# Side-chain swaps in a minibinder against an Xcc1710-like domain

The surface that the binder covered consisted of an exposed helix and the strands and loops beside it, with a hydrophobic middle and a charged rim. It belonged to a bacterial Xcc1710-like domain-containing protein, and the 70-residue minibinder lay across it using its second and third helices.

Target sequence: MDVTPLVRSDAQVIQSYAGGGFKISSTQYDGPHYVSIETVTPWTAAKGKTVKDLTLEDFQPLIEVRADIDVVLLGTGEKIGLLSSAMRNALKQAGLTVEVMDTGAACRTYNVLIADGRRVVAALLPTA

Starting binder: MRLKDLKKEFEEVMKVNDAEEFLKEEQKFIKIVIDEIFKRFGTKLFSDYLHFLDSVAKTGGEKYENLLNQ

Structure prediction before any mutation:
Amino acid sequence: MDVTPLVRSDAQVIQSYAGGGFKISSTQYDGPHYVSIETVTPWTAAKGKTVKDLTLEDFQPLIEVRADIDVVLLGTGEKIGLLSSAMRNALKQAGLTVEVMDTGAACRTYNVLIADGRRVVAALLPTA
Amino acid sequence: MRLKDLKKEFEEVMKVNDAEEFLKEEQKFIKIVIDEIFKRFGTKLFSDYLHFLDSVAKTGGEKYENLLNQ
């Protein structure tokens, strides 16, 4: 068994989270984004929203590929925010495991989990 | 391993003061933590263990930076 790193050389790695955006694998992205090992996708529906403003529809792109996701790390911005119990239940019923963290925690945890080969998506609201 | 046991193990990792050795030991410990996290997938403990992983990554990163600057 080859025990070399599971992370591909082209994996999307979050390098910084400042200035209303993210530097991911040497590219600057502005505003909310979904980050997976293979892709970085604008989260346009979340632009200008706080965590309390998010709806189930804001997560539809992730719901469509839920079979390929172990956990979604929801980065709520500079400080941790809360999803209502109704929203948590709706996401669970839609097939997503969503963990809520401040955006810095989500970025750190995302990087560590992709290095271990876990199928994680970071759904990130920017810090400012 | 229970979360309190993992915390005690991390205390031992934090005793390593050689930067290269520390990085190796922390990486091994992180893998153990990730395995323990996913054993608890679907339980209410999953979140607690996942947040512990964040604290390990943050604290370990800070220690590594300090060791490089000595």

The target's helix displayed A105, R108, T109, V112, L113 and D116, with R118 in the following loop and V71, T97, E99 and M101 on the strands. All structures and binding effects described here were computed rather than measured. Each mutant was built on the running best, initially the starting binder, and compared with it.

## D54→N

D54, on the binder's third helix, rested against target A105 and formed a salt bridge with target R108. The D54→N swap seemed to help predicted binding, and the mutant became the running best. Asparagine kept the A105 contact and hydrogen-bonded to R108. A neutral partner apparently sufficed for that arginine, although the contacts did not explain why it did better.

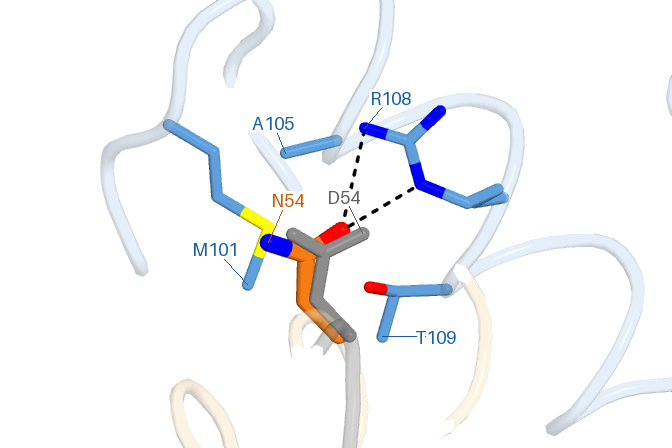
Binder D54→N, with the old side chain in gray, the new one in orange, and target M101, A105, R108 and T109 in blue. Only one of the repeated predictions is pictured each time, with dashes for its possible hydrogen bonds; only those that persist from model to model count as bonds in the text.

## E26→L

E26, on the binder's second helix, had no steady contact with the target. With E26→L, predicted affinity improved, and the swap was carried forward. Leucine settled against V3 in the target's N-terminal tail. Binder L23 also reached V3, while binder Q27 hydrogen-bonded to the V3 backbone and touched target P5. A hydrophobic patch probably gave the tail a resting place that glutamate could not offer.

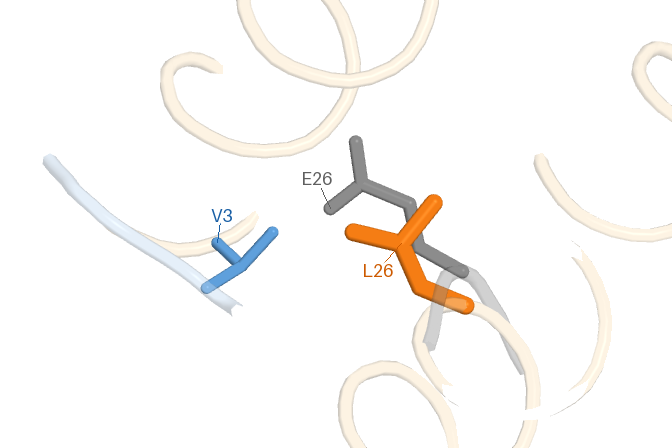
Binder E26→L beside target V3.

## F38→I

F38, farther along the binder's second helix, lay against target R118. The prediction was that introducing F38→I would weaken binding greatly, so phenylalanine stayed. The mutant could not be placed reliably on the target, leaving no contacts to interpret. A flat ring can cover an arginine side chain, and the shorter, branched isoleucine may have been a poor substitute.

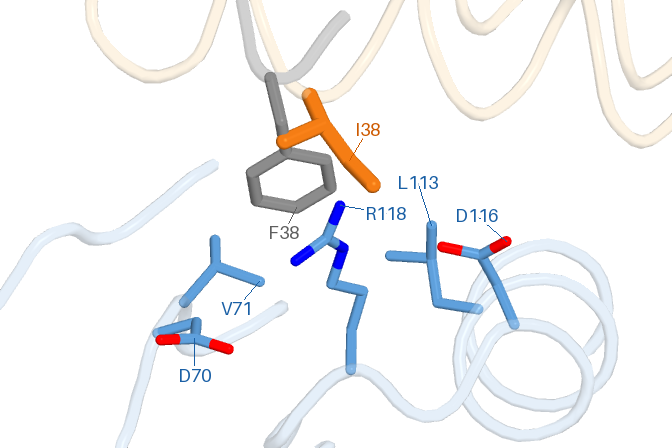
Binder F38→I with target D70, V71, L113, D116 and R118.

## F41→K

F41, in the loop between the binder's second and third helices, touched target T97. For predicted binding, F41→K was inconsequential, and it was not kept. Lysine still reached T97 and hydrogen-bonded to the backbone of target D70, while binder F46 also met T97. Its long aliphatic stem probably stood in for the ring.

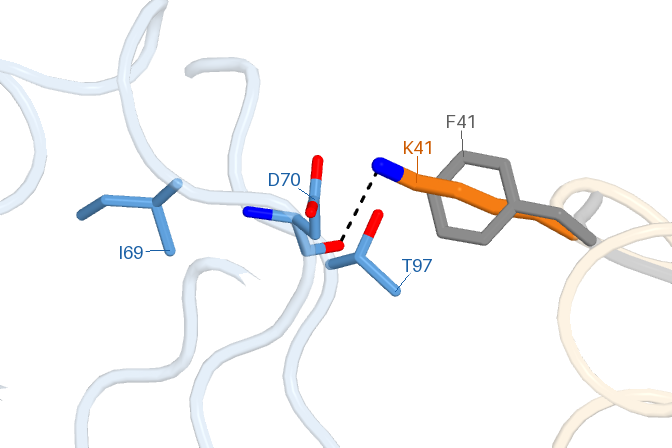
Binder F41→K near target I69, D70 and T97.

## N54→D and A57→V

On the binder's third helix, N54 touched target A105 and hydrogen-bonded to target R108, which binder A57 also contacted. When N54→D and A57→V were modeled together, the complex was stabilized, and both entered the running best.

Aspartate restored the salt bridge, and valine spanned target R108 and V112. Binder I30 also reached V112, though binder L50 lost target M101. Fuller hydrophobic coverage of V112 was a plausible reason, particularly as aspartate had earlier fared worse than asparagine, but the valine was never tested alone.

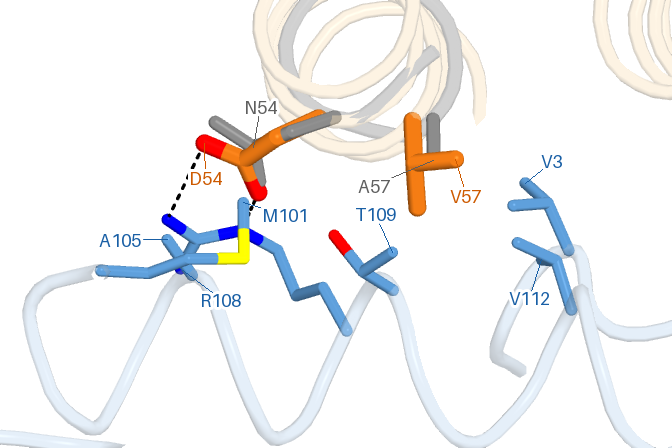
Binder N54→D and A57→V with target V3, M101, A105, R108, T109 and V112.

## I30→V

I30, on the binder's second helix, now leaned on target V112. On the predictions, I'd call I30→V neutral for binding, and isoleucine was retained. Valine preserved the V112 contact, suggesting that the extra methyl group contributed little.

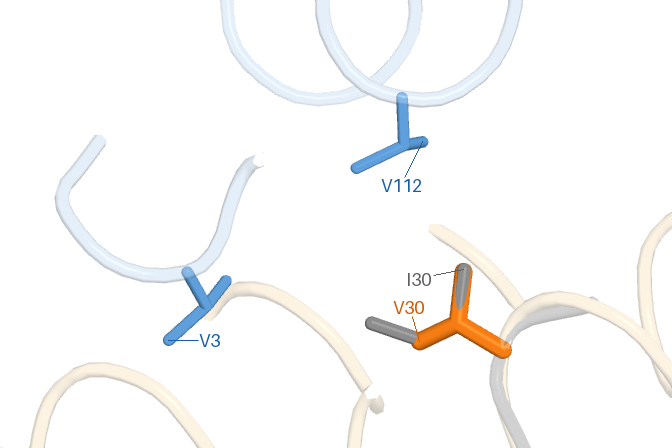
Binder I30→V with target V3 and V112.

## F38→R

The ring of binder F38 still covered target R118. The F38→R swap seemed to hurt predicted binding badly and was dropped. The new arginine formed a salt bridge with target D116 but brought its positive charge close to R118. Binder K31 lost its own bridge to D116, and binder Q27 and I30 lost target P5 and V112, respectively. The mutant probably just exchanged salt bridges while paying for repulsion and the missing ring.

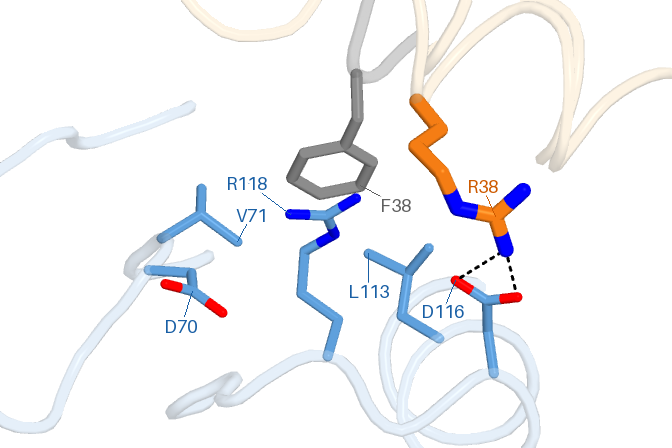
Binder F38→R among target D70, V71, L113, D116 and R118.

## L23→K and K58→E

Binder L23, on the second helix, touched target V3, and binder K58, on the third, lay against target R108 despite their like charges. With L23→K and K58→E, computed affinity worsened, and neither was kept.

Glutamate made a salt bridge with R108, but the new lysine only grazed target D2, and binder I30 and I34 both lost target V112. Lost hydrophobic packing may have outweighed the better charge pairing, although the effects of the swaps could not be separated.

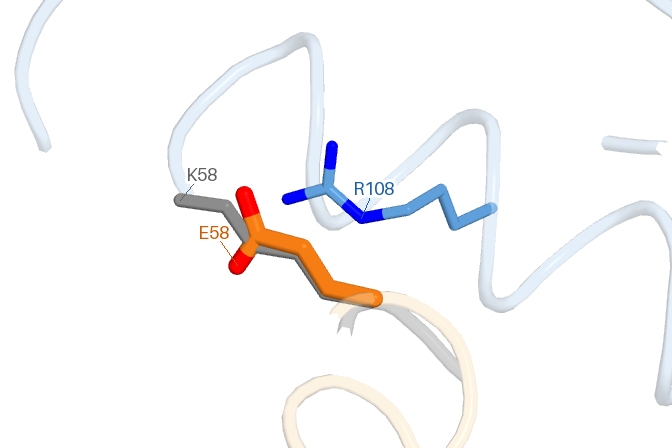
Binder K58→E next to target R108.

## L50→N

L50, on the binder's third helix, sat between E99 on a target strand and T109 on the target helix. Introducing L50→N was predicted to weaken binding severely, so leucine stayed.

Asparagine touched and hydrogen-bonded to T109. Binder Q27 and I30 gained contacts with T4 and P5 in the target's tail, but I30 left target V112, and binder F41 lost its contacts with target D70 and T97. The new hydrogen bonds probably could not repay the cost of putting an amide into a site suited to hydrocarbon.

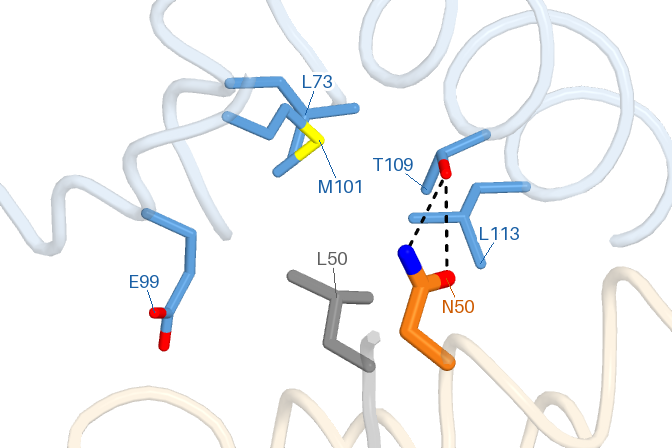
Binder L50→N with target L73, E99, M101, T109 and L113.

## D54→E

Binder D54 touched target A105 and paired with target R108. For modeled binding, D54→E made little difference, and the running best stood. Glutamate lay against target M101 and A105, near the like-charged target D102, without bridging to R108.

Binder H51 traded its hydrogen bond to the backbone of target V100 for one to target E99. Binder F38 and F46 gained target D70 and T97, respectively, while binder L50 lost target T109. The gains and losses apparently balanced.

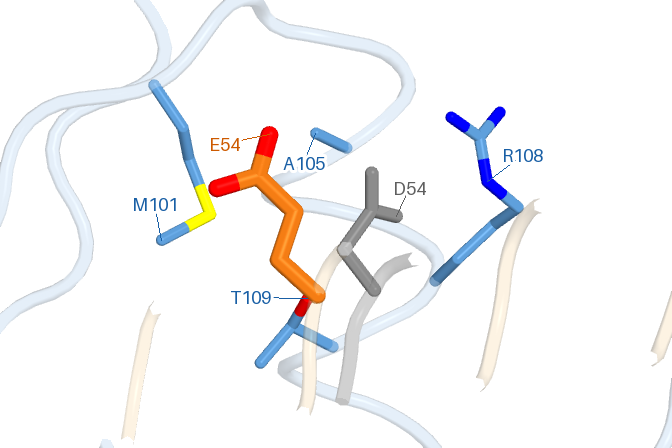
Binder D54→E beside target M101, A105, R108 and T109.

## F41→N and D54→T

Binder F41 contacted target D70 and T97, and binder D54 contacted target A105 and R108. When F41→N and D54→T were modeled, the stability of the complex was essentially unaffected, and neither was adopted.

Asparagine made no lasting target contact, while threonine met target M101 and T109. The surrounding contacts shifted as they had with E54. Unless the swaps offset each other, neither the loop's ring nor the salt bridge was essential.

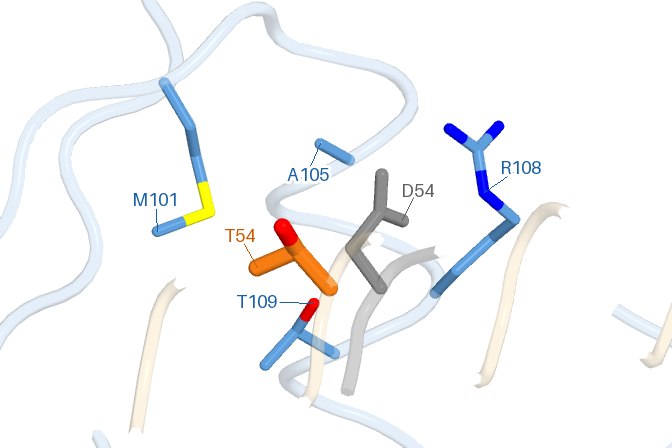
Binder D54→T with target M101, A105, R108 and T109.

## L68→I

L68, near the end of the binder's third helix, touched target M1. I'd call L68→I neutral for predicted binding, and leucine remained. Isoleucine only brushed M1, so contact with the very tip of the target's tail probably mattered little.

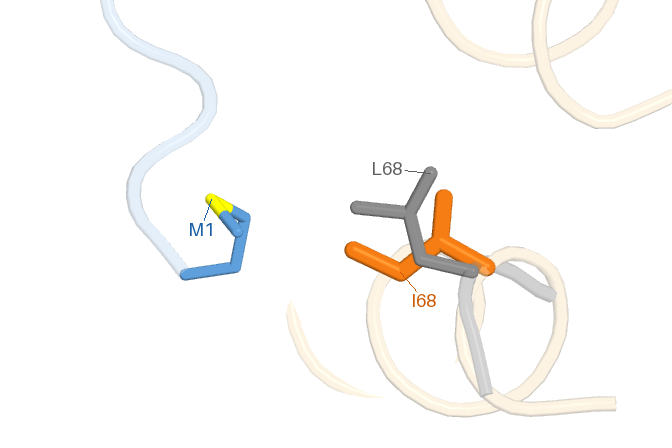
Binder L68→I near target M1.

## L53→G

L53, on the binder's third helix, pressed against target V112. The L53→G swap seemed to hurt computed binding greatly and was discarded. No dependable bound arrangement emerged. Glycine removes the hydrophobic side chain and also tends to loosen helices, and either effect could have been responsible.

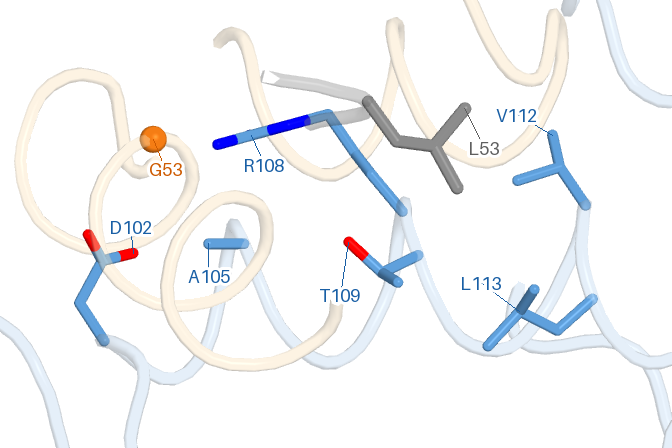
Binder L53→G, laid onto the earlier design's pose, with target A105, R108, T109, V112 and L113.

## F41→K in the V57 background

Binder F41 was swapped for lysine again, now in a design where its ring touched target D70 as well as T97. With F41→K, predicted affinity was maintained, and the running best did not change. As before, lysine hydrogen-bonded to the D70 backbone and shared T97 with binder F46, supporting the idea that this loop position tolerated quite different chemistry.

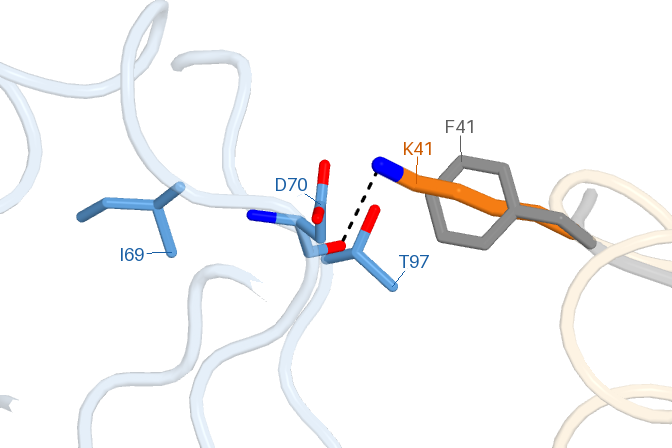
Binder F41→K alongside target I69, D70 and T97.

## L26→P and K31→M

On the binder's second helix, L26 touched target V3 and K31 formed a salt bridge with target D116. Introducing L26→P and K31→M was predicted to weaken binding sharply, and both were dropped. The mutant had no trustworthy position on the target. Proline could have disrupted the helix, and methionine could not form the salt bridge, but neither swap was tested separately.

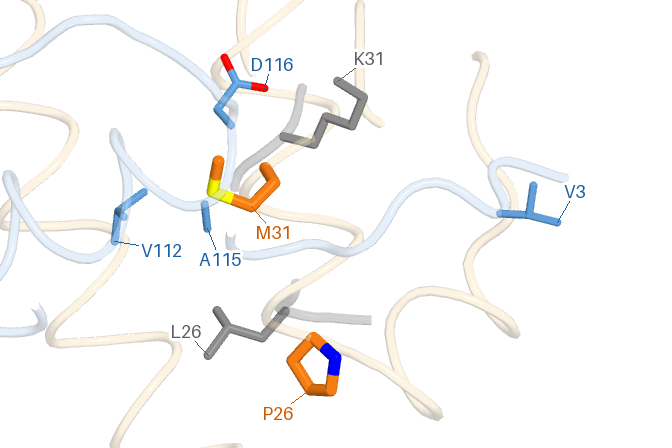
Binder L26→P and K31→M with target V3, V112, A115 and D116.

## D54→K

This swap reversed the charge of binder D54, which touched target A105 and bridged to target R108. For predicted binding, D54→K was inconsequential, and aspartate stayed.

Lysine lay along target M101 and A105. Binder L50 lost target T109, and binder H51 lost target V100 and M101. In return, H51 hydrogen-bonded to target E99 and binder F46 reached target T97. Other contacts again appeared able to replace the salt bridge.

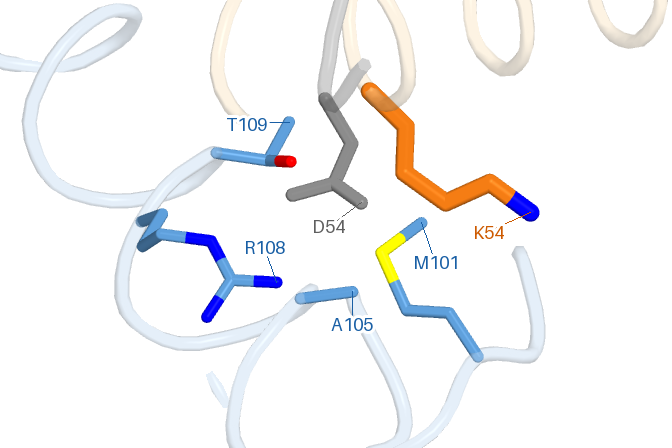
Binder D54→K near target M101, A105, R108 and T109.

## L53→R and D54→S

Binder L53 rested on target V112, and its neighbor D54 engaged target A105 and R108. When L53→R and D54→S were modeled, the complex was strongly destabilized, and neither was kept. The binder could not be positioned with confidence. Since position 54 had tolerated several side chains, I suspected the bulky charge facing hydrophobic V112, though the pair did not isolate it.

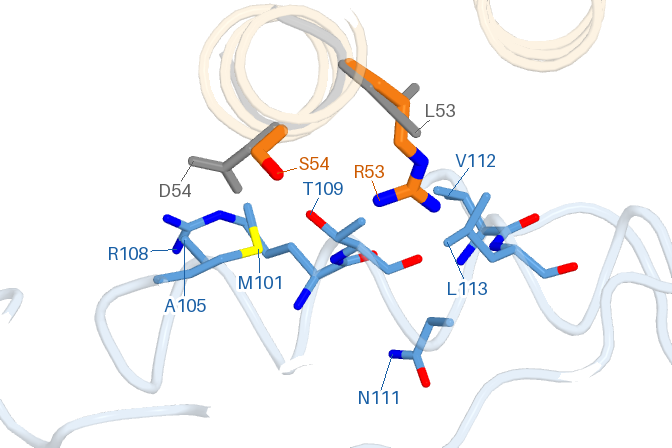
Binder L53→R and D54→S, laid onto the earlier design's pose, with target A105, R108, T109, V112 and L113.

## D54→R

Here arginine replaced binder D54, the partner of target A105 and R108. I'd call D54→R a loser for predicted binding, and it was not carried forward. Arginine touched only target M101. Binder L50 and H51 lost the same contacts as with lysine, but nothing was gained elsewhere. Because lysine had been tolerated, the bulkier guanidinium group was a likelier cause than positive charge alone.

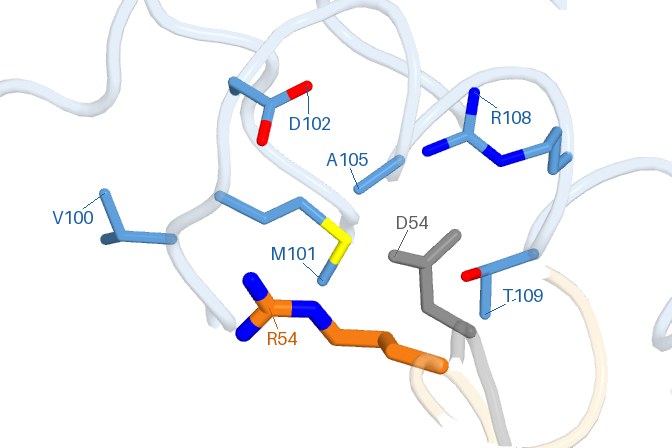
Binder D54→R with target V100, M101, D102, A105, R108 and T109.

## The design with E26→L and A57→V

The overall best came from the N54→D and A57→V mutant. With position 54 back at aspartate, it differed from the start only by E26→L and A57→V, and its predicted binding was far better, in a confidently modeled interface.

Final binder: MRLKDLKKEFEEVMKVNDAEEFLKELQKFIKIVIDEIFKRFGTKLFSDYLHFLDSVVKTGGEKYENLLNQ

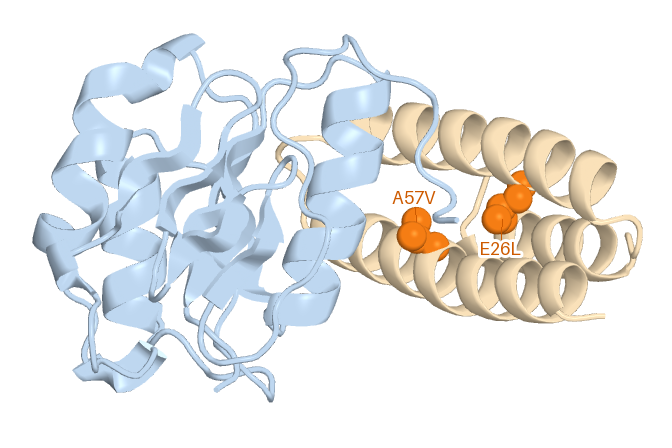
The whole final complex, with the target in pale blue, the binder in pale orange, and the E26→L and A57→V side chains as orange spheres.

The predictions favored a binder that covered the target's helix and its borders with sizable hydrophobic side chains. The binder positions that appeared to carry the interface were an aromatic F38 against target R118, L50 between target E99 and T109, and L53 on target V112. Binder I34, V57 and either isoleucine or valine at 30 completed the cover around V112, while a leucine at 26 extended the interface to target V3.

At the rim, the best design paired binder K31 with target D116 and binder D35 with target R118, although neither binder residue was swapped alone. Binder positions 41 and 68 were forgiving, as was 54, where asparagine beat aspartate in the starting background and only arginine did worse as a single swap.

The predictions argued against replacing the ring at binder position 38 or giving up the leucines at 50 and 53, even for a new hydrogen bond or salt bridge. Less cleanly, they also disfavored glycine or proline within the contacting helices, and charged side chains facing target V3.